The target is a toxin from the bacterial order Hyphomicrobiales, or possibly one domain of it.

Its sequence is: MDIRWSDEKNDLLKLKFGFGFERIIIALSDGKLLSDRHHVNEERYPHQRQLIIEIEAYAFVVPYVETEDGIFLKTFFPSRKATRDYLKGEAP

The binder is a nanobody, which starts as: QVQLQESGGGLVQAGGSLRLSCAVSGITFSDSVLYWYRQAPGKQRELVAIIFISGGALYADSAKGRFTISRDNTKNTVYLQMDNLKPEDTAVYYCNALFRLRRYWGQGTQVTVSS

Backbone model:
Amino acid sequence: MDIRWSDEKNDLLKLKFGFGFERIIIALSDGKLLSDRHHVNEERYPHQRQLIIEIEAYAFVVPYVETEDGIFLKTFFPSRKATRDYLKGEAP
Amino acid sequence: QVQLQESGGGLVQAGGSLRLSCAVSGITFSDSVLYWYRQAPGKQRELVAIIFISGGALYADSAKGRFTISRDNTKNTVYLQMDNLKPEDTAVYYCNALFRLRRYWGQGTQVTVSS
């Protein structure tokens, strides 16, 4: 019943982007979730889904998996394609 | 037409419990992310809980340990179980659904917690 992540991954993301998964939680709380979709490569990753999150007018892709008690966030990255598809146009 | 219809609000004494329901029609419920928000008089609307398509949940700090969001995809209904209620929980509670980039809101249900 909660959202979790690897502390080691979070530290790496903080070094790379200046923020970690905590910023994703803030965006979720602020109504910035754009989509909860299947992973684009369903064949290779059939159990993974992706949250598409708006942060400062840019879309971030947040791969996650379902756990017994909630969800586990694997990573996040900005996406020009998701920004185009979800913020500047209509998703299919 | 998309409709979100909340029910289950009312007056309850501090320490009591309520279960809110939100019946959803006009969209594919199983493909929707569901939310509960609340708004107290004179305050901005705030998130209470989210339940994702996978069934995982996120709670605001004020709700953790006391509130439980759940969904029943066979009844197209999202629930908020609220336990150990406090006067600070007094607010209008709103159901919200995210489906295909659109957000749909219910009318709200009043929850009043007396001391």

The site combines hydrophobic target residues, such as helical L28 and loop residue L33, with charged ones, such as D36 and R49 on the strands. Numbering is sequential along each chain, with no antibody scheme. All structures and outcomes here are computed, so real binding may differ.

What happens if the starting design takes V33I in CDR1 and A57T in CDR2? The result is a large predicted loss. Binder V33 rests against target L33 and D36, while A57 grazes the target's first three residues. The variant cannot be placed reliably. Both side chains grow, so crowding is possible, but either could be responsible.

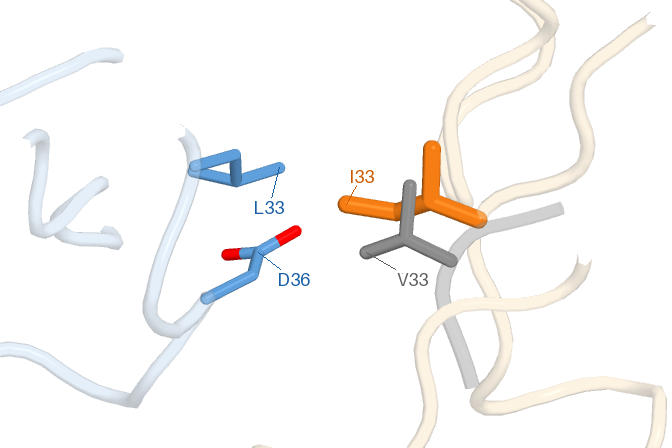
V33I beside target L33 and D36, with the old side chain gray, the new one orange and target residues blue. Dashes in these pictures mark polar contacts in a single prediction; the text counts only contacts that most of the models share.

How do aromatic rings fare at the same positions, with V33W and A57Y? This variant is far less likely to bind, by the model, and has no dependable pose. The space beside target L33 and D36 may suit nothing much larger than valine, though position 57 again changes too.

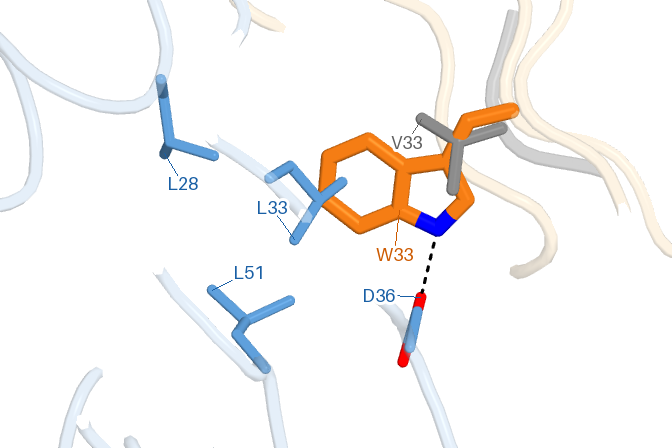
V33W among target L28, L33, D36 and L51.

What about Y35V in CDR1 with Y59F in CDR2? The pair brings a predicted gain and becomes the current lead. Binder Y35 only brushes target L28 and L33, and Y59 brushes M1. Neither replacement keeps a steady contact, but binder A57 now settles against target M1, so the benefit may be indirect.

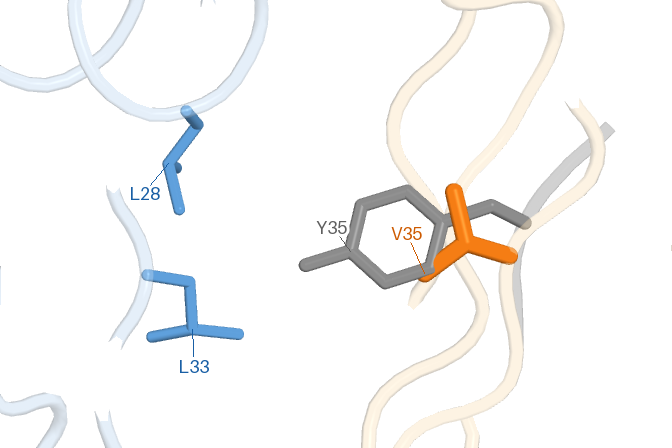
Y35V near target L28 and L33.

How does the lead respond to I53G in CDR2 and L98F in CDR3? It suffers a large predicted loss. Binder I53 lies against target D36 and R49, with a backbone hydrogen bond to D36, and L98 meets target L33 and L34. No reliable complex emerges afterward. Glycine may loosen the loop, or phenylalanine may fit poorly in leucine's place.

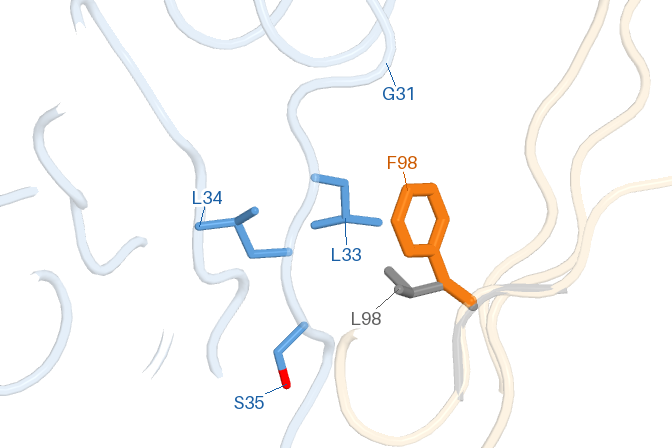
L98F overlaid on the earlier design's pose, with target G31, L33, L34 and S35.

What do the CDR2 substitutions L58Y and F59M do? They make the nanobody far more likely to bind, by the model, and both carry forward. Binder L58 touches target I3 and L28, whereas tyrosine keeps only I3. M59 reaches target M1, where phenylalanine had no steady partner. In the binder's framework, T68 also meets M1 and K64 forms a salt bridge with target D2, although S54 in CDR2 loses target E66. A better grip on the target's N-terminus plausibly explains the result, with credit belonging to the pair.

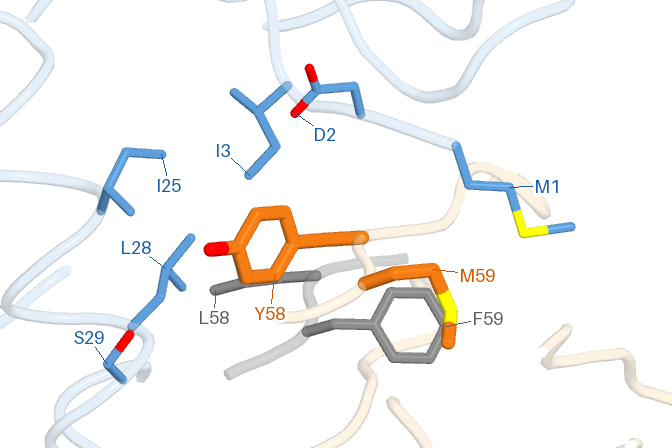
L58Y and F59M with target M1, D2, I3, I25, L28 and S29.

What follows from A57K and Y58I in that same stretch? A large predicted loss follows. Alanine's contact with target M1 gives way to a lysine that merely skims D2, D69, G70 and I71. I58 touches target M1 and I71 as well as I3, yet binder M59 and T68 both leave M1. New contacts at one position apparently need not repay losses around it.

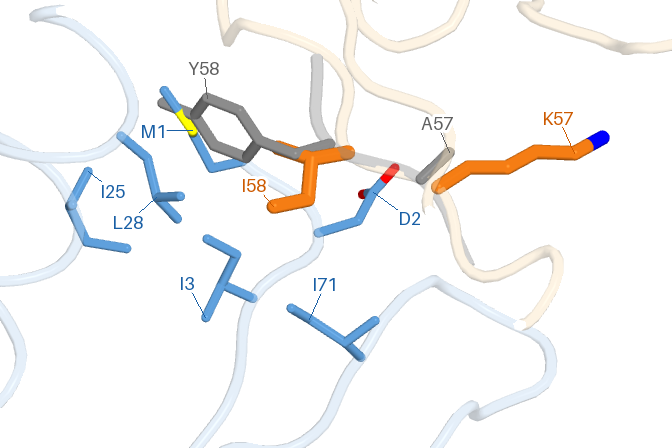
Y58I and A57K with target M1, D2, I3, I25, L28 and I71.

And if CDR2 takes F52L and Y58F? The variant is much less likely to bind, by the model. Binder F52 sits among hydrophobic target residues L28, L33, L51 and I71; leucine keeps only L51 and meets D36 and Y64. F58 spreads from target I3 to I25, L28 and S29, while binder M59, K64 and T68 lose the N-terminus. Removing either the ring at 52 or the hydroxyl at 58 could shift the fit.

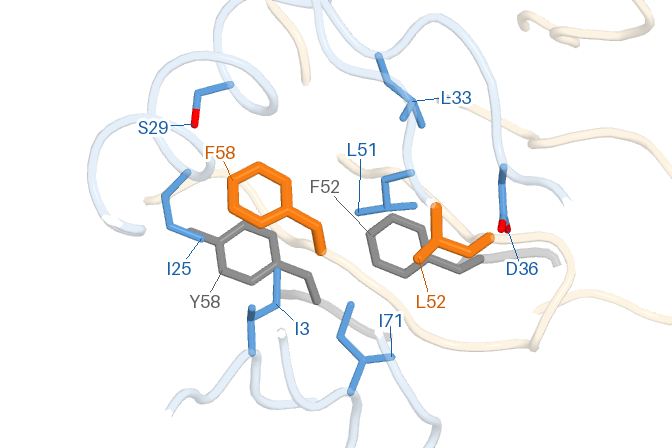
F52L and Y58F with target I3, I25, S29, L33, D36, L51 and I71.

Where do F52S and G55P take the design? They produce a large predicted loss, with no trustworthy pose. Serine is probably too small and polar to replace F52 in the target's hydrophobic patch. Binder G55 hardly touches target E66, but proline there could restrict the loop's backbone.

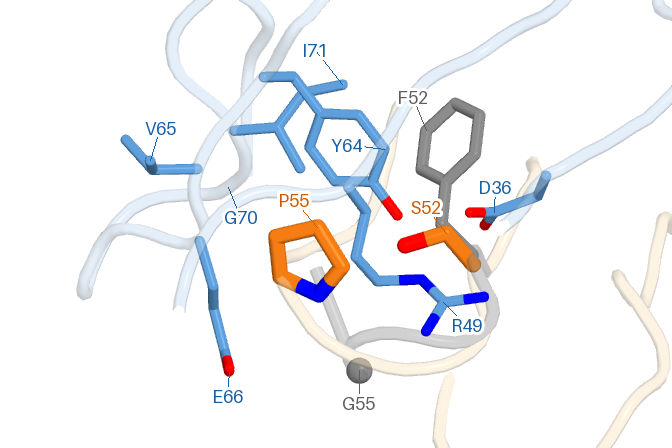
F52S and G55P overlaid on the earlier design's pose, with target residues including D36, Y64, E66 and I71.

How does F52M work alongside S54V? The predicted loss is large. Methionine retains only target L51 from the ring's contacts. Valine cannot make the side-chain hydrogen bond that serine offers target Y64, and lies against R49 and E66 instead. Binder M59 and T68 also lose M1, suggesting that the disturbance spreads.

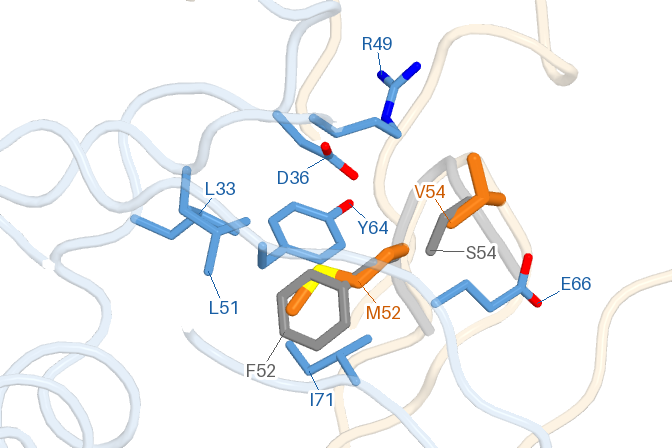
F52M and S54V with target L33, D36, R49, L51, Y64, E66 and I71.

What comes of S54R with G55N? This variant is less likely to bind, by the model. N55 turns a glancing contact with target E66 into a backbone hydrogen bond. R54, however, trades serine's bond to target Y64 for contacts with E66 and R49, and the like charge of R49 may repel it.

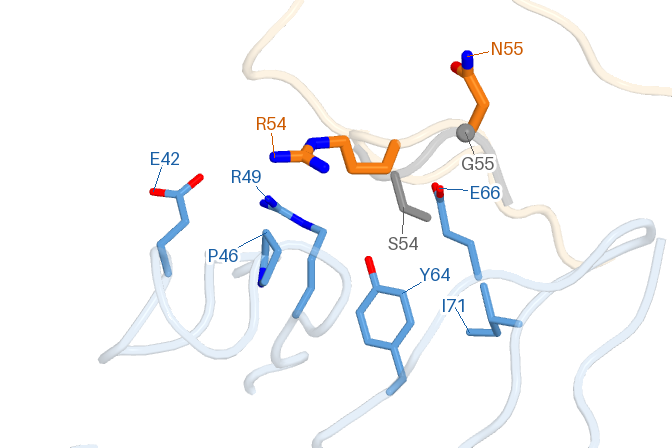
S54R and G55N with target residues including R49, Y64 and E66.

Moving to CDR3, what do L98W and L101F bring? They bring a large predicted loss. In the lead, L98 lies on target L33 and L34, and L101 on Y86; the variant finds no convincing placement. Both replacements are hydrophobic, so size or shape is the likelier difficulty.

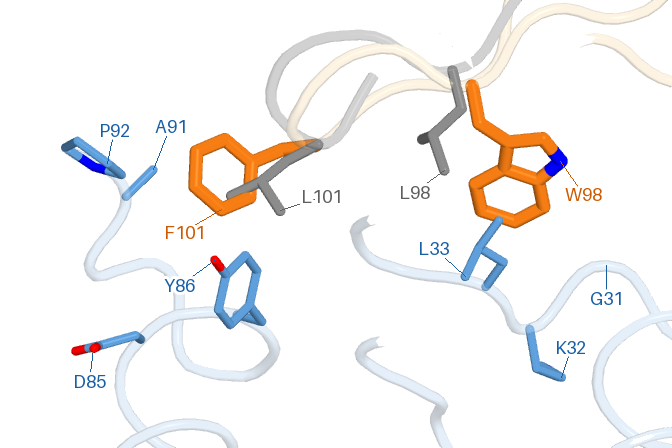
L98W and L101F with target residues including G31, K32, L33 and Y86.

What if L101F is paired with Y58I? Binding becomes less likely, by the model. F101 keeps leucine's contact with target Y86. I58 holds target I3 and adds D2 and L28, but binder A57, M59 and T68 all lose M1. Both variants containing Y58I thus disturb the contacts around M1, which casts suspicion on that substitution without isolating it.

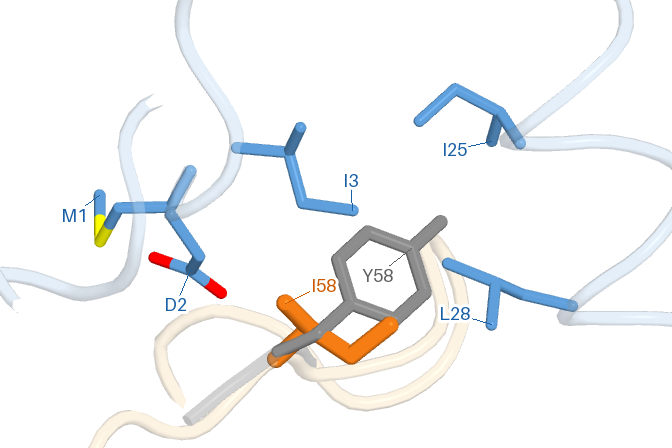
Y58I with target M1, D2, I3, I25 and L28.

How do V35F in CDR1 and R100N in CDR3 compare with the lead? They yield a predicted gain, and this variant becomes the current lead. F35 lightly touches target L33, where valine had no steady contact, and position 100 has no steady partner before or after. Elsewhere, binder A57 gains a hydrogen bond with target D2, backbone to backbone. That may help, but the substituted residues' own contacts explain little.

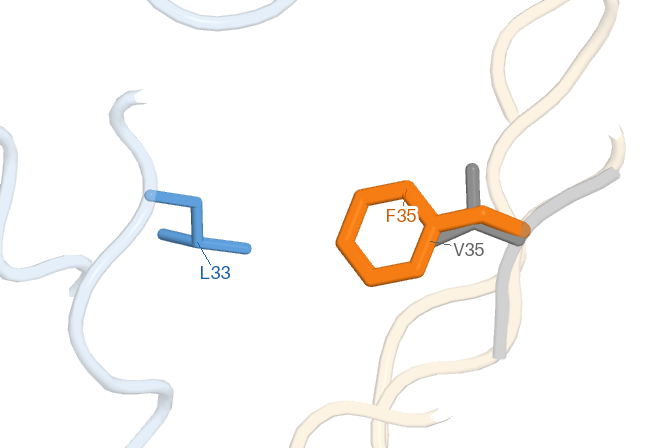
V35F beside target L33.

What is the effect of Y58W with L98Y? By the model, the nanobody is far less likely to bind. In the lead, Y58 rests on target I3 and I25, and L98 on L33 and L34. The variant has no reliable pose, perhaps because one or both larger side chains crowd these surfaces.

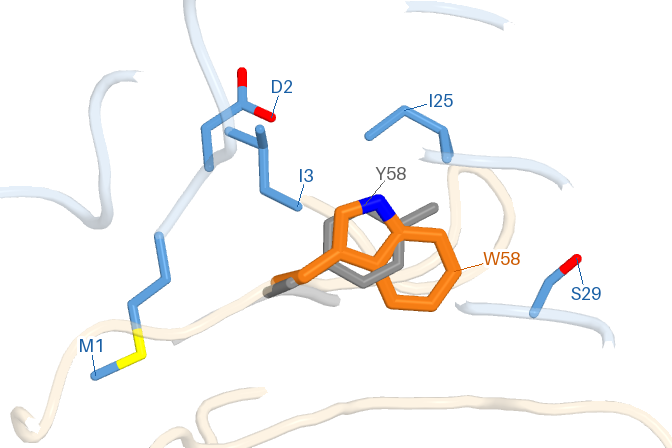
Y58W with target M1, D2, I3, I25 and S29.

What happens with I53F and S54R in CDR2? The outcome is a large predicted loss. F53 still touches target D36 and R49 but lacks the backbone hydrogen bond to D36, and R54 gives up Y64. The backbones of binder residues 54, 55 and 56 now bond to target E66, while M59 and T68 leave M1. The new hydrogen bonds seem not to compensate for the arrangement they replace.

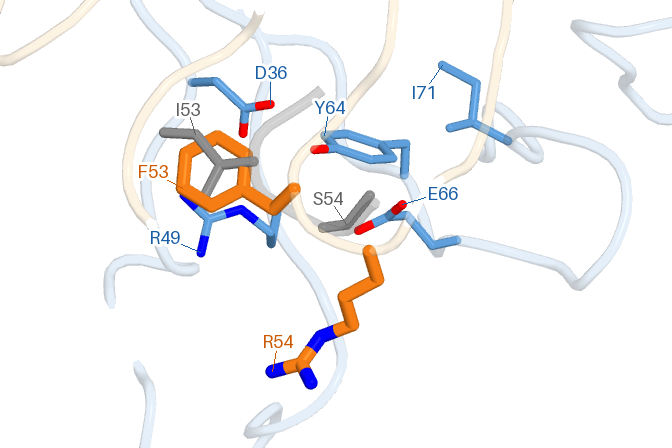
S54R and I53F with target D36, R49, Y64, E66 and I71.

How do charged side chains fare, with F35K and F52D? They give a large predicted loss and no dependable complex. Binder F35 grazes target L33, and F52 lies against L33, L51 and I71. Burying a charge on such a nonpolar surface costs favorable interactions with water, a likely problem here.

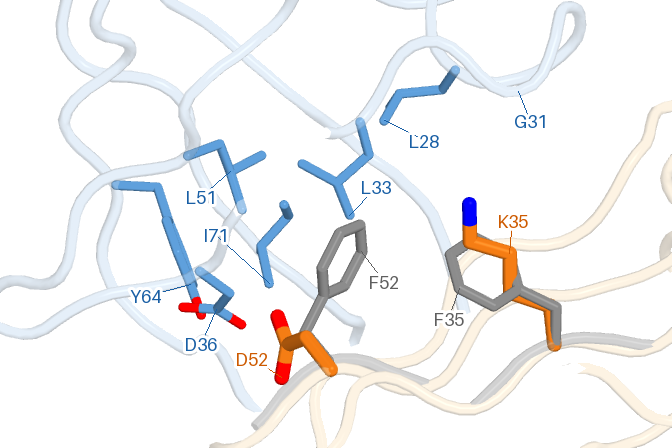
F52D and F35K overlaid on the earlier design's pose, with target residues including L28, L33, L51 and I71.

What if F35Y and Y58L restore two starting residues? The variant is much less likely to bind, by the model. Y35 skims target L33 just as phenylalanine does. L58 keeps target I3 but exchanges I25 for L28, while binder A57 loses its bond to D2 and T68 loses M1. This fits the idea that Y58 supports the N-terminal contacts, though F35Y may contribute.

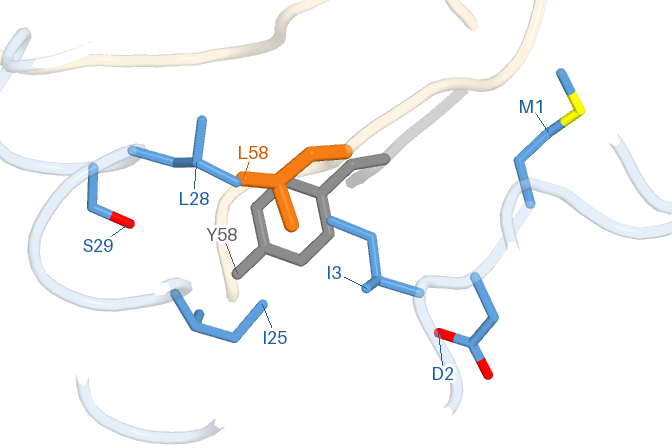
Y58L with target M1, D2, I3, I25, L28 and S29.

What do F52Y and the CDR3 substitution R103K do together? They cause a large predicted loss, leaving no credible pose. Tyrosine adds a hydroxyl to the ring facing target L33, L51 and I71. Binder R103 touches target G31 and hydrogen-bonds to the backbone of L33, a geometry lysine may not reproduce. Either change could account for the result.

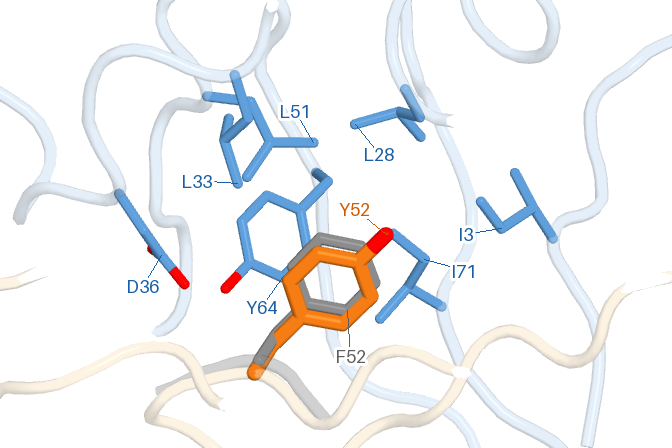
F52Y overlaid on the earlier design's pose, with target residues including L28, L33, L51 and I71.

The best design overall carries Y35F, L58Y, Y59M and R100N relative to the start. It has a confidently predicted interface and is far more likely to bind than the starting nanobody, by the model.

Its sequence is: QVQLQESGGGLVQAGGSLRLSCAVSGITFSDSVLFWYRQAPGKQRELVAIIFISGGAYMADSAKGRFTISRDNTKNTVYLQMDNLKPEDTAVYYCNALFNLRRYWGQGTQVTVSS

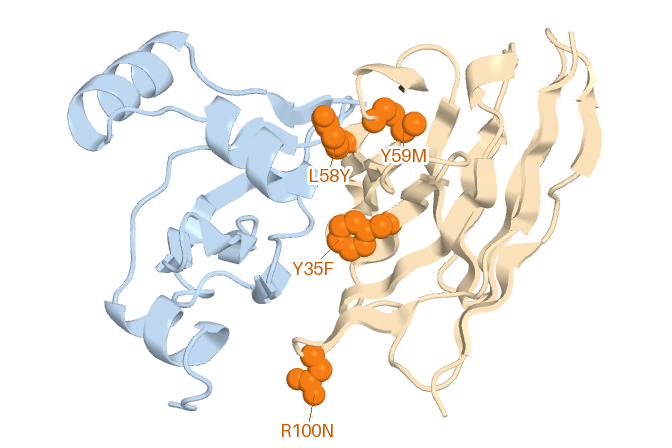
The final complex, with the target pale blue, the binder pale orange and side chains that differ from the start as orange spheres.

So what does this target want from a binder? Because substitutions come in pairs, preferences at single positions remain inferences. The predictions favor an interface centered on CDR2, with phenylalanine at 52 against target L33, L51 and I71, isoleucine at 53 with its backbone bonded to D36, and a small hydrogen-bonding serine at 54 beside Y64. They also favor holding the target's N-terminus: binder Y58 lies on I3 and I25, A57, M59 and T68 gather around M1, and both K64 and the backbone of A57 engage D2.

Around this core, the favored design keeps aliphatic side chains: V33 on target L33 and D36, L47 on S29, I50 on L28, L98 on L33 and L34, and L101 on Y86. Binder R103 bonds to the target's backbone, while F35 and N100 are favored together despite little direct contact. The predictions argue against extra bulk at binder positions 33, 57 and 98, arginine at 54, and replacing F52 or Y58 even with close relatives. They also disfavor new contacts gained at the expense of those around target M1 and D2.